Client: The target is a hydrogenase expression/formation protein from unclassified Rhodospirillales, possibly a single domain of it.

Target sequence: MFRMTASPLTPALQRLFNRPDIQQVSSENLDGFIARGDCILFFTGDAVRYPEIDDVAVIIPELMAAFNNRFKVGAINPDTERATAKRFQVGIRPSLVFLREGATLGVLPRVRDWAVYLDEIDALYNAAPQPVPELN

Starting minibinder, 67 residues: MTPEERRDRRIARRVIREMVAAGGRLPPDQEDFRNLPPGLILSLIRSKVERGLIPEELFERIVREER

The two are predicted to dock like this:
Amino acid sequence: MFRMTASPLTPALQRLFNRPDIQQVSSENLDGFIARGDCILFFTGDAVRYPEIDDVAVIIPELMAAFNNRFKVGAINPDTERATAKRFQVGIRPSLVFLREGATLGVLPRVRDWAVYLDEIDALYNAAPQPVPELN
Amino acid sequence: MTPEERRDRRIARRVIREMVAAGGRLPPDQEDFRNLPPGLILSLIRSKVERGLIPEELFERIVREER
Repeated sequence: MFRMTASPLTPALQRLFNRPDIQQVSSENLDGFIARGDCILFFTGDAVRYPEIDDVAVIIPELMAAFNNRFKVGAINPDTERATAKRFQVGIRPSLVFLREGATLGVLPRVRDWAVYLDEIDALYNAAPQPVPELN
Repeated sequence: MTPEERRDRRIARRVIREMVAAGGRLPPDQEDFRNLPPGLILSLIRSKVERGLIPEELFERIVREER
């Protein structure tokens, strides 16, 4: 017996999940997806209750285009979303988790202004390695 | 900007203006839509139409008139 079972995804999330350049991420493919390169994980939650989730779903393809697809994007499958969110310490939806070679670089919760996304992605993925003092 | 991008901005501005004039719809969630890519503005508006926040007939009429 269901207390409340979500109806199908919102149209915006359906379109996002149907894009060939968006990976639908499940427990089965998560580790392989994040292991290589730069990727962003998109944590959705309940877009019917929180309409700003749809705004991020619309923003993501434009971010990918703005950066010439230099990172890949995975949208977390609803059936594994809670467990995956716990693993990455995501408490707020929507959220974007930024990774490089399997390591978390940062988390950006909630819908943000366009310029914030541009600045954060540039800062996280294009920052120079921190210099480490060599032997004197 | 391309002619298509300029048309998309005109559509967005008209939708927002008519919604505000009717005492209705909030604008897109972004603070300064002038700095958004035109495709993003229109996609955000289309998403709000799909959610019933913007009347579909208003959107379709404006799109048709700006063709």

What is the site like?

Consultant: The target offers a hydrophobic patch of V58, I59 and W114, bordered by acidic D54, D55, E62 and D113, with R15 to one side. The binder faces it with its second helix and the preceding loop. Every structure and outcome here is computed, and none is measured. Each step is compared with the reference, the best design so far.

Client: Is the binder with E31K predicted to be stronger, weaker or unchanged?

Consultant: Much stronger, and it becomes the reference. The loop glutamate puts a negative charge beside target D113. Lysine keeps that contact and adds a backbone hydrogen bond to D113. No salt bridge appears, so relief of repulsion probably supplies much of the gain.

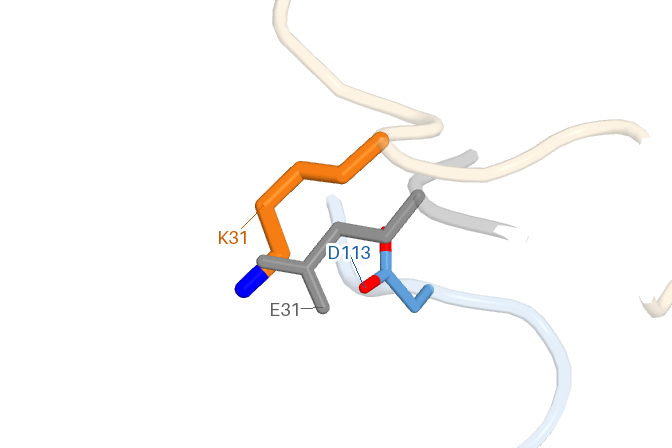
E31K beside target D113, with the old side chain gray, the new one orange and the target's residues blue. Each close-up shows one of several predicted models, with close polar atoms joined by dashes; some don't hold up in repeat predictions, and the text doesn't count them.

Client: Which is expected to bind more tightly, the K48H variant or the reference?

Consultant: The reference. Binder K48, in helix 2, forms a salt bridge with target D55, which the shorter, mostly neutral histidine only grazes. The binder shifts and its R51 pairs with D55, apparently without making up the loss.

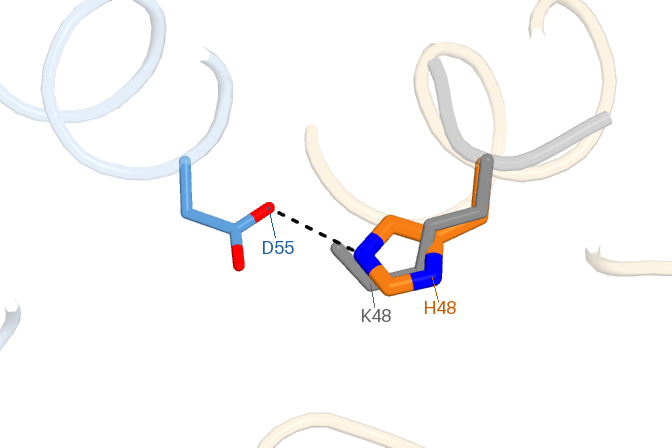
K48H with target D55.

Client: What do L40T, L42V and E50R together do to binding?

Consultant: Predicted strength falls sharply, and the binder cannot be placed reliably. In the reference's helix 2, L40 rests against target V58, I59, E62 and W114, E50 pairs with target R15, and L42 has no lasting contact. Lost hydrophobic cover and an arginine facing R15 are both plausible causes.

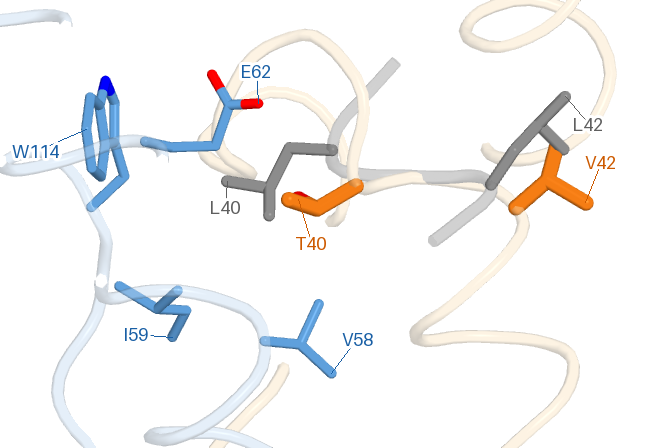
L40T and L42V with target V58, I59, E62 and W114.

Client: Suppose K48A were present. Would the binder be poorer?

Consultant: Yes, it is predicted to be. Alanine cannot reach target D55, and again the binder shifts and its R51 takes up that partner. Two different replacements now suggest that the lysine's salt bridge is worth keeping.

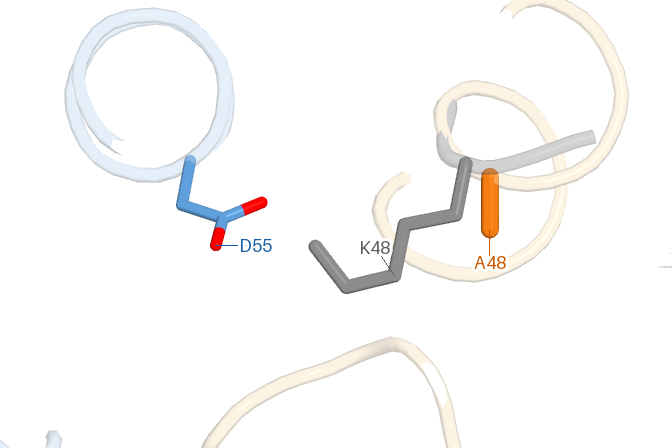
K48A with target D55.

Client: Where do D29K, Q30H and L40Y together fall: stronger, weaker or unchanged?

Consultant: Far weaker in the prediction, with no dependable placement. In the reference, binder D29 lies against target E52, D55 and V111, and binder Q30 hydrogen-bonds to the target backbone at R112 and W114. Histidine may break those bonds and tyrosine may crowd the hydrophobic patch, but their effects cannot be separated.

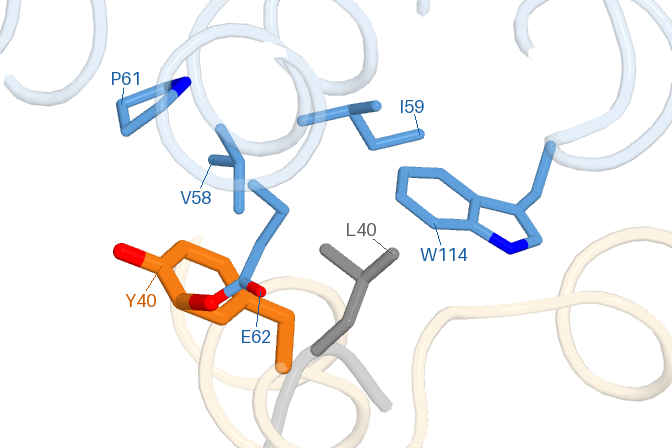
L40Y with target V58, I59, P61, E62 and W114.

Client: Between K31L and the reference, which should bind more tightly?

Consultant: The reference is expected to. Leucine leans on target D55 and gives up the lysine's backbone hydrogen bond to target D113, while binder Q30 loses its bond to target R112. A hydrophobic residue here seems to unsettle the loop's polar contacts.

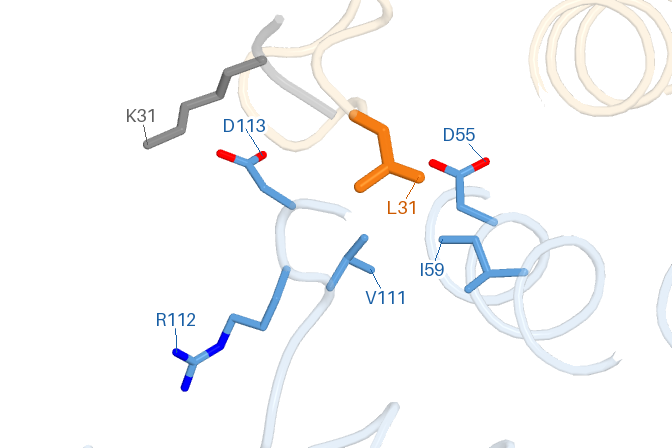
K31L, with the binders superposed, near target D55, I59, V111, R112 and D113.

Client: How does R51V affect binding?

Consultant: Computed strength decreases. From helix 2, the arginine forms a salt bridge with target D54, hydrogen-bonds to the backbone of target A47 and V48, and lies against target P51. Valine, short and uncharged, trades all this for contact with target T10.

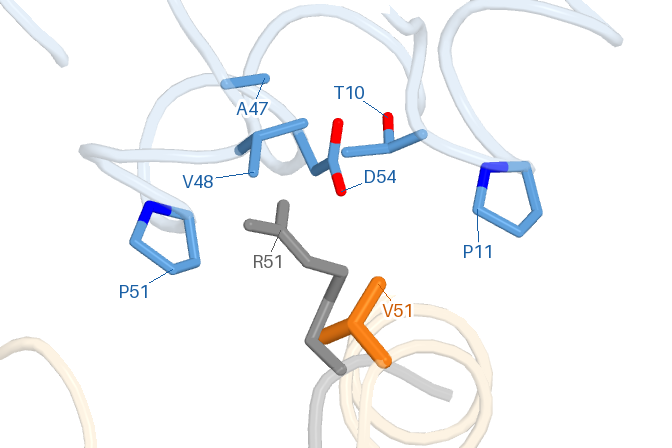
R51V with target T10, P11, A47, V48, P51 and D54.

Client: Would L40I, S47L and R51Q together make a poorer binder?

Consultant: Yes, by prediction, and the binder shifts. Isoleucine keeps target E62 and W114 but loses V58 and I59. Glutamine hydrogen-bonds to target D54 and the P51 backbone, without a salt bridge. The new leucine settles against target D54, D55 and V58, where serine makes little contact, but this apparently does not compensate.

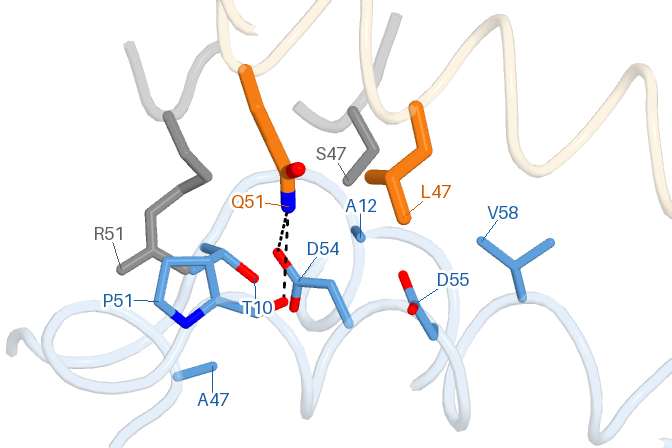
R51Q and S47L with target residues including P51, D54, D55 and V58.

Client: Is the combination of D29G, E50A and L53V stronger, weaker or unchanged?

Consultant: Weaker, as modelled. Glycine retains only faint loop contacts, alanine removes the salt bridge with target R15, and valine, in the loop after helix 2, still meets target P51. The lost bridge or a more flexible loop could be responsible.

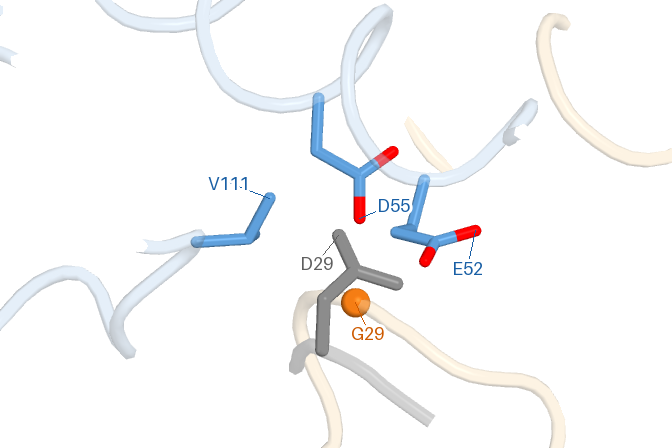
D29G with target E52, D55 and V111.

Client: Which binds more tightly, the reference or a variant with V15A, Q30P and L40T?

Consultant: The reference, by a wide predicted margin, and the variant has no trustworthy placement. Binder V15, in helix 1, has no regular target partner. Proline cannot make glutamine's side-chain hydrogen bonds, and threonine offers the patch less hydrophobic surface, so those two are the likelier causes.

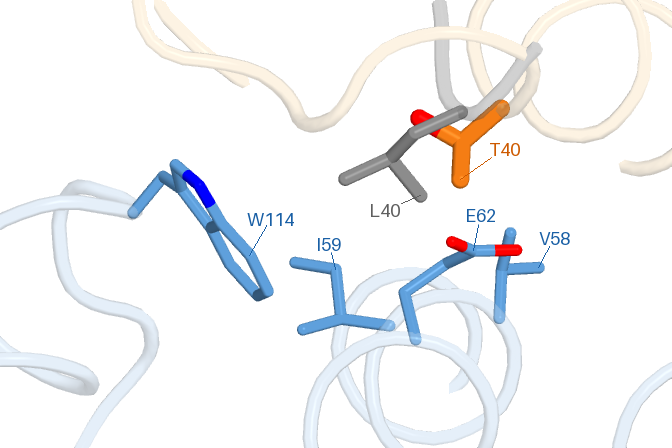
L40T with target V58, I59, E62 and W114.

Client: What is the impact of D29L, L44N and E50K?

Consultant: Predicted binding drops greatly, and the binder docks differently. Its L44, in helix 2, covers target D55 and V58, whereas asparagine just brushes target W114. Binder residue 50 switches partner from target R15 to D55, and residue 29 loses contact. A new salt bridge evidently does not guarantee a better interface.

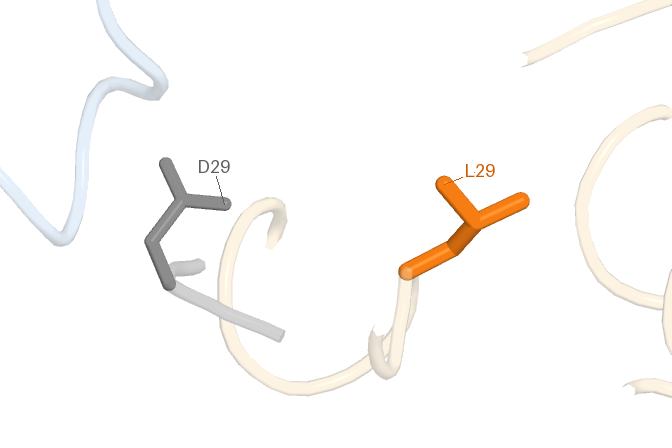
D29L, with the binders superposed and no target residue near enough to draw.

Client: Suppose R6L, I41Q and S47A were present. Would binding suffer?

Consultant: No, it is predicted to improve, and all three enter the reference. Binder positions 6, in helix 1, and 41, in helix 2, have no persistent target contact before or after. Alanine, like serine, only skims target D54 and V58. The contacts do not explain the gain.

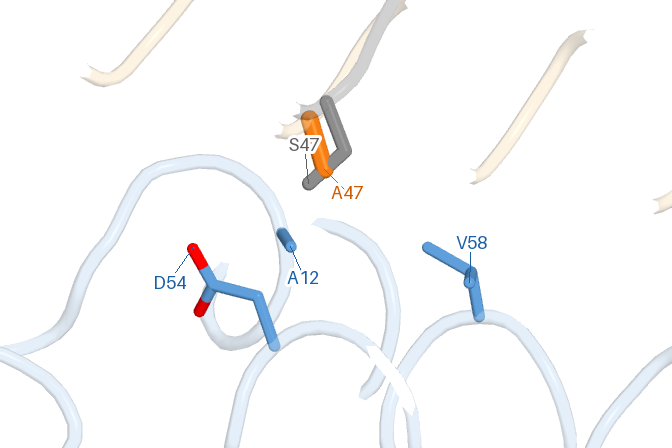
S47A with target A12, D54 and V58.

Client: How would you class D29E, L40W and E50L: stronger, weaker or unchanged?

Consultant: Much weaker by prediction, with no convincing placement. Glutamate retains the negative charge that sits near target D55, leucine cannot pair with target R15, and tryptophan may be too bulky for the space binder L40 fills.

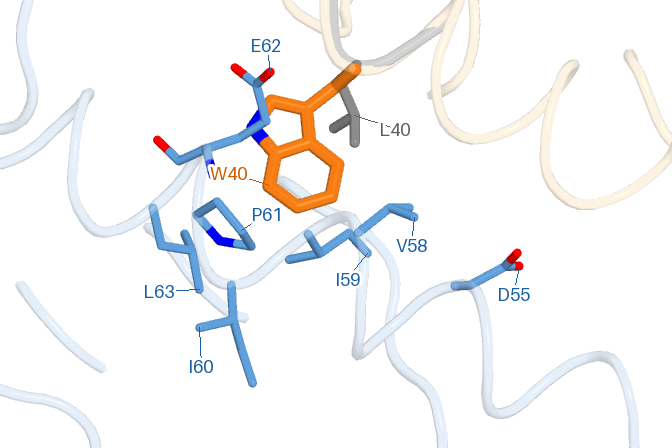
L40W superposed on the earlier complex, with target residues including V58, I59 and E62.

Client: Compare a variant carrying Q30P, L40T and R51S with the reference. Which holds tighter?

Consultant: The reference, by a large computed margin. Proline loses the hydrogen bonds to the target's R112 and W114 backbone. Threonine hydrogen-bonds to target E62 but leaves the hydrophobic patch, and serine loses arginine's network around target D54. Binder D32 gains contacts with target D113 and W114, seemingly too little to offset these losses.

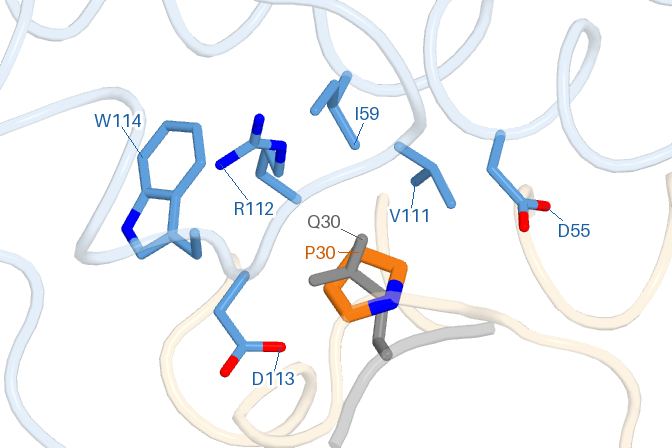
Q30P with target D55, I59, V111, R112, D113 and W114.

Client: What does L53I do to binding?

Consultant: Predicted strength is essentially unaffected, so the reference stays. Both of these similar side chains make only glancing contact with target P51.

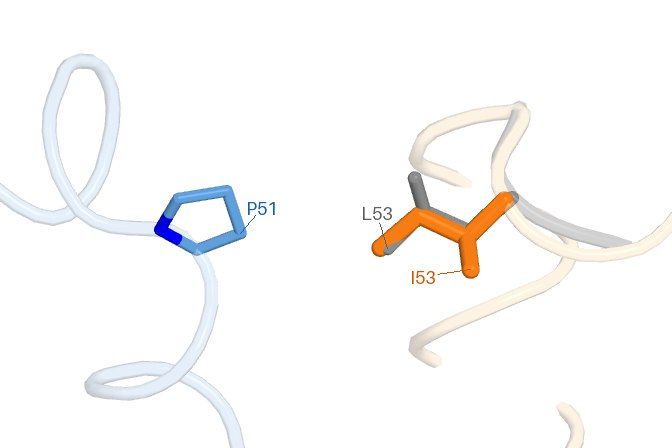
L53I with target P51.

Client: Would D29I make the binder poorer?

Consultant: No, it is predicted to be better, and the substitution is kept. The loop aspartate sits near the like charge of target D55, while isoleucine makes no consistent contact. The benefit probably comes from removing repulsion. The earlier removals of this charge come with other substitutions that could mask it.

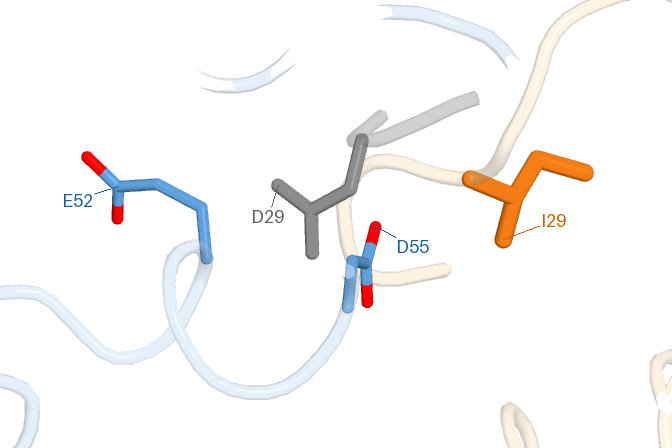
D29I with target E52 and D55.

Client: And K31E: stronger, weaker or unchanged?

Consultant: Far weaker in the prediction. Glutamate keeps the backbone hydrogen bond to target D113 but puts a negative charge beside it again. Binder D32 also approaches D113, and binder Q30 loses its bond to target W114. This supports charge as the main issue at position 31.

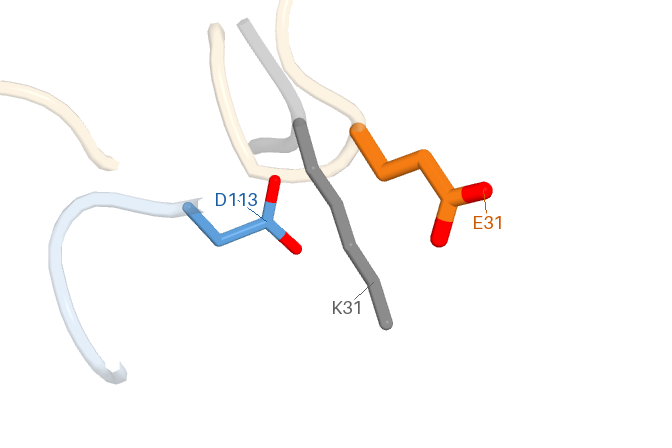
K31E with target D113.

Client: Which design comes out best overall?

Consultant: The one carrying R6L, D29I, E31K, I41Q and S47A. It is predicted to bind far better than the start, with a confidently modelled interface.

Final sequence: MTPEELRDRRIARRVIREMVAAGGRLPPIQKDFRNLPPGLQLSLIRAKVERGLIPEELFERIVREER

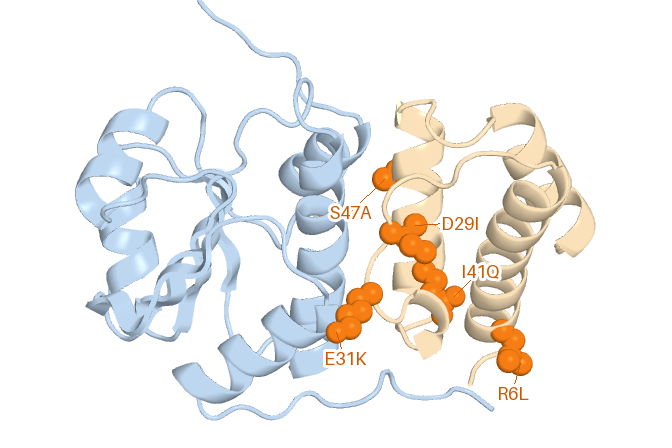
The whole final complex, with the target pale blue, the binder pale orange and side chains that differ from the start as orange spheres.

Client: So what does this target want from a binder?

Consultant: The predictions favor a hydrophobic center flanked by complementary charges. Binder L40 and L44 cover the patch around target V58, with binder L36 and P37 against target W114. Binder K48 and R51 supply long, positive side chains for target D55 and D54, and binder E50 answers target R15. In the binder's loop, the predictions favor glutamine at 30 for hydrogen bonds to the target backbone, lysine at 31, and uncharged isoleucine over aspartate at 29.

They disfavor acidic residues at binder positions 29 and 31, leucine at 31, and shorter, neutral residues at 48 or 51. Variants replacing binder Q30, L40, L44 or E50 also fare worse, though those positions change only in combinations, so their individual importance is less certain.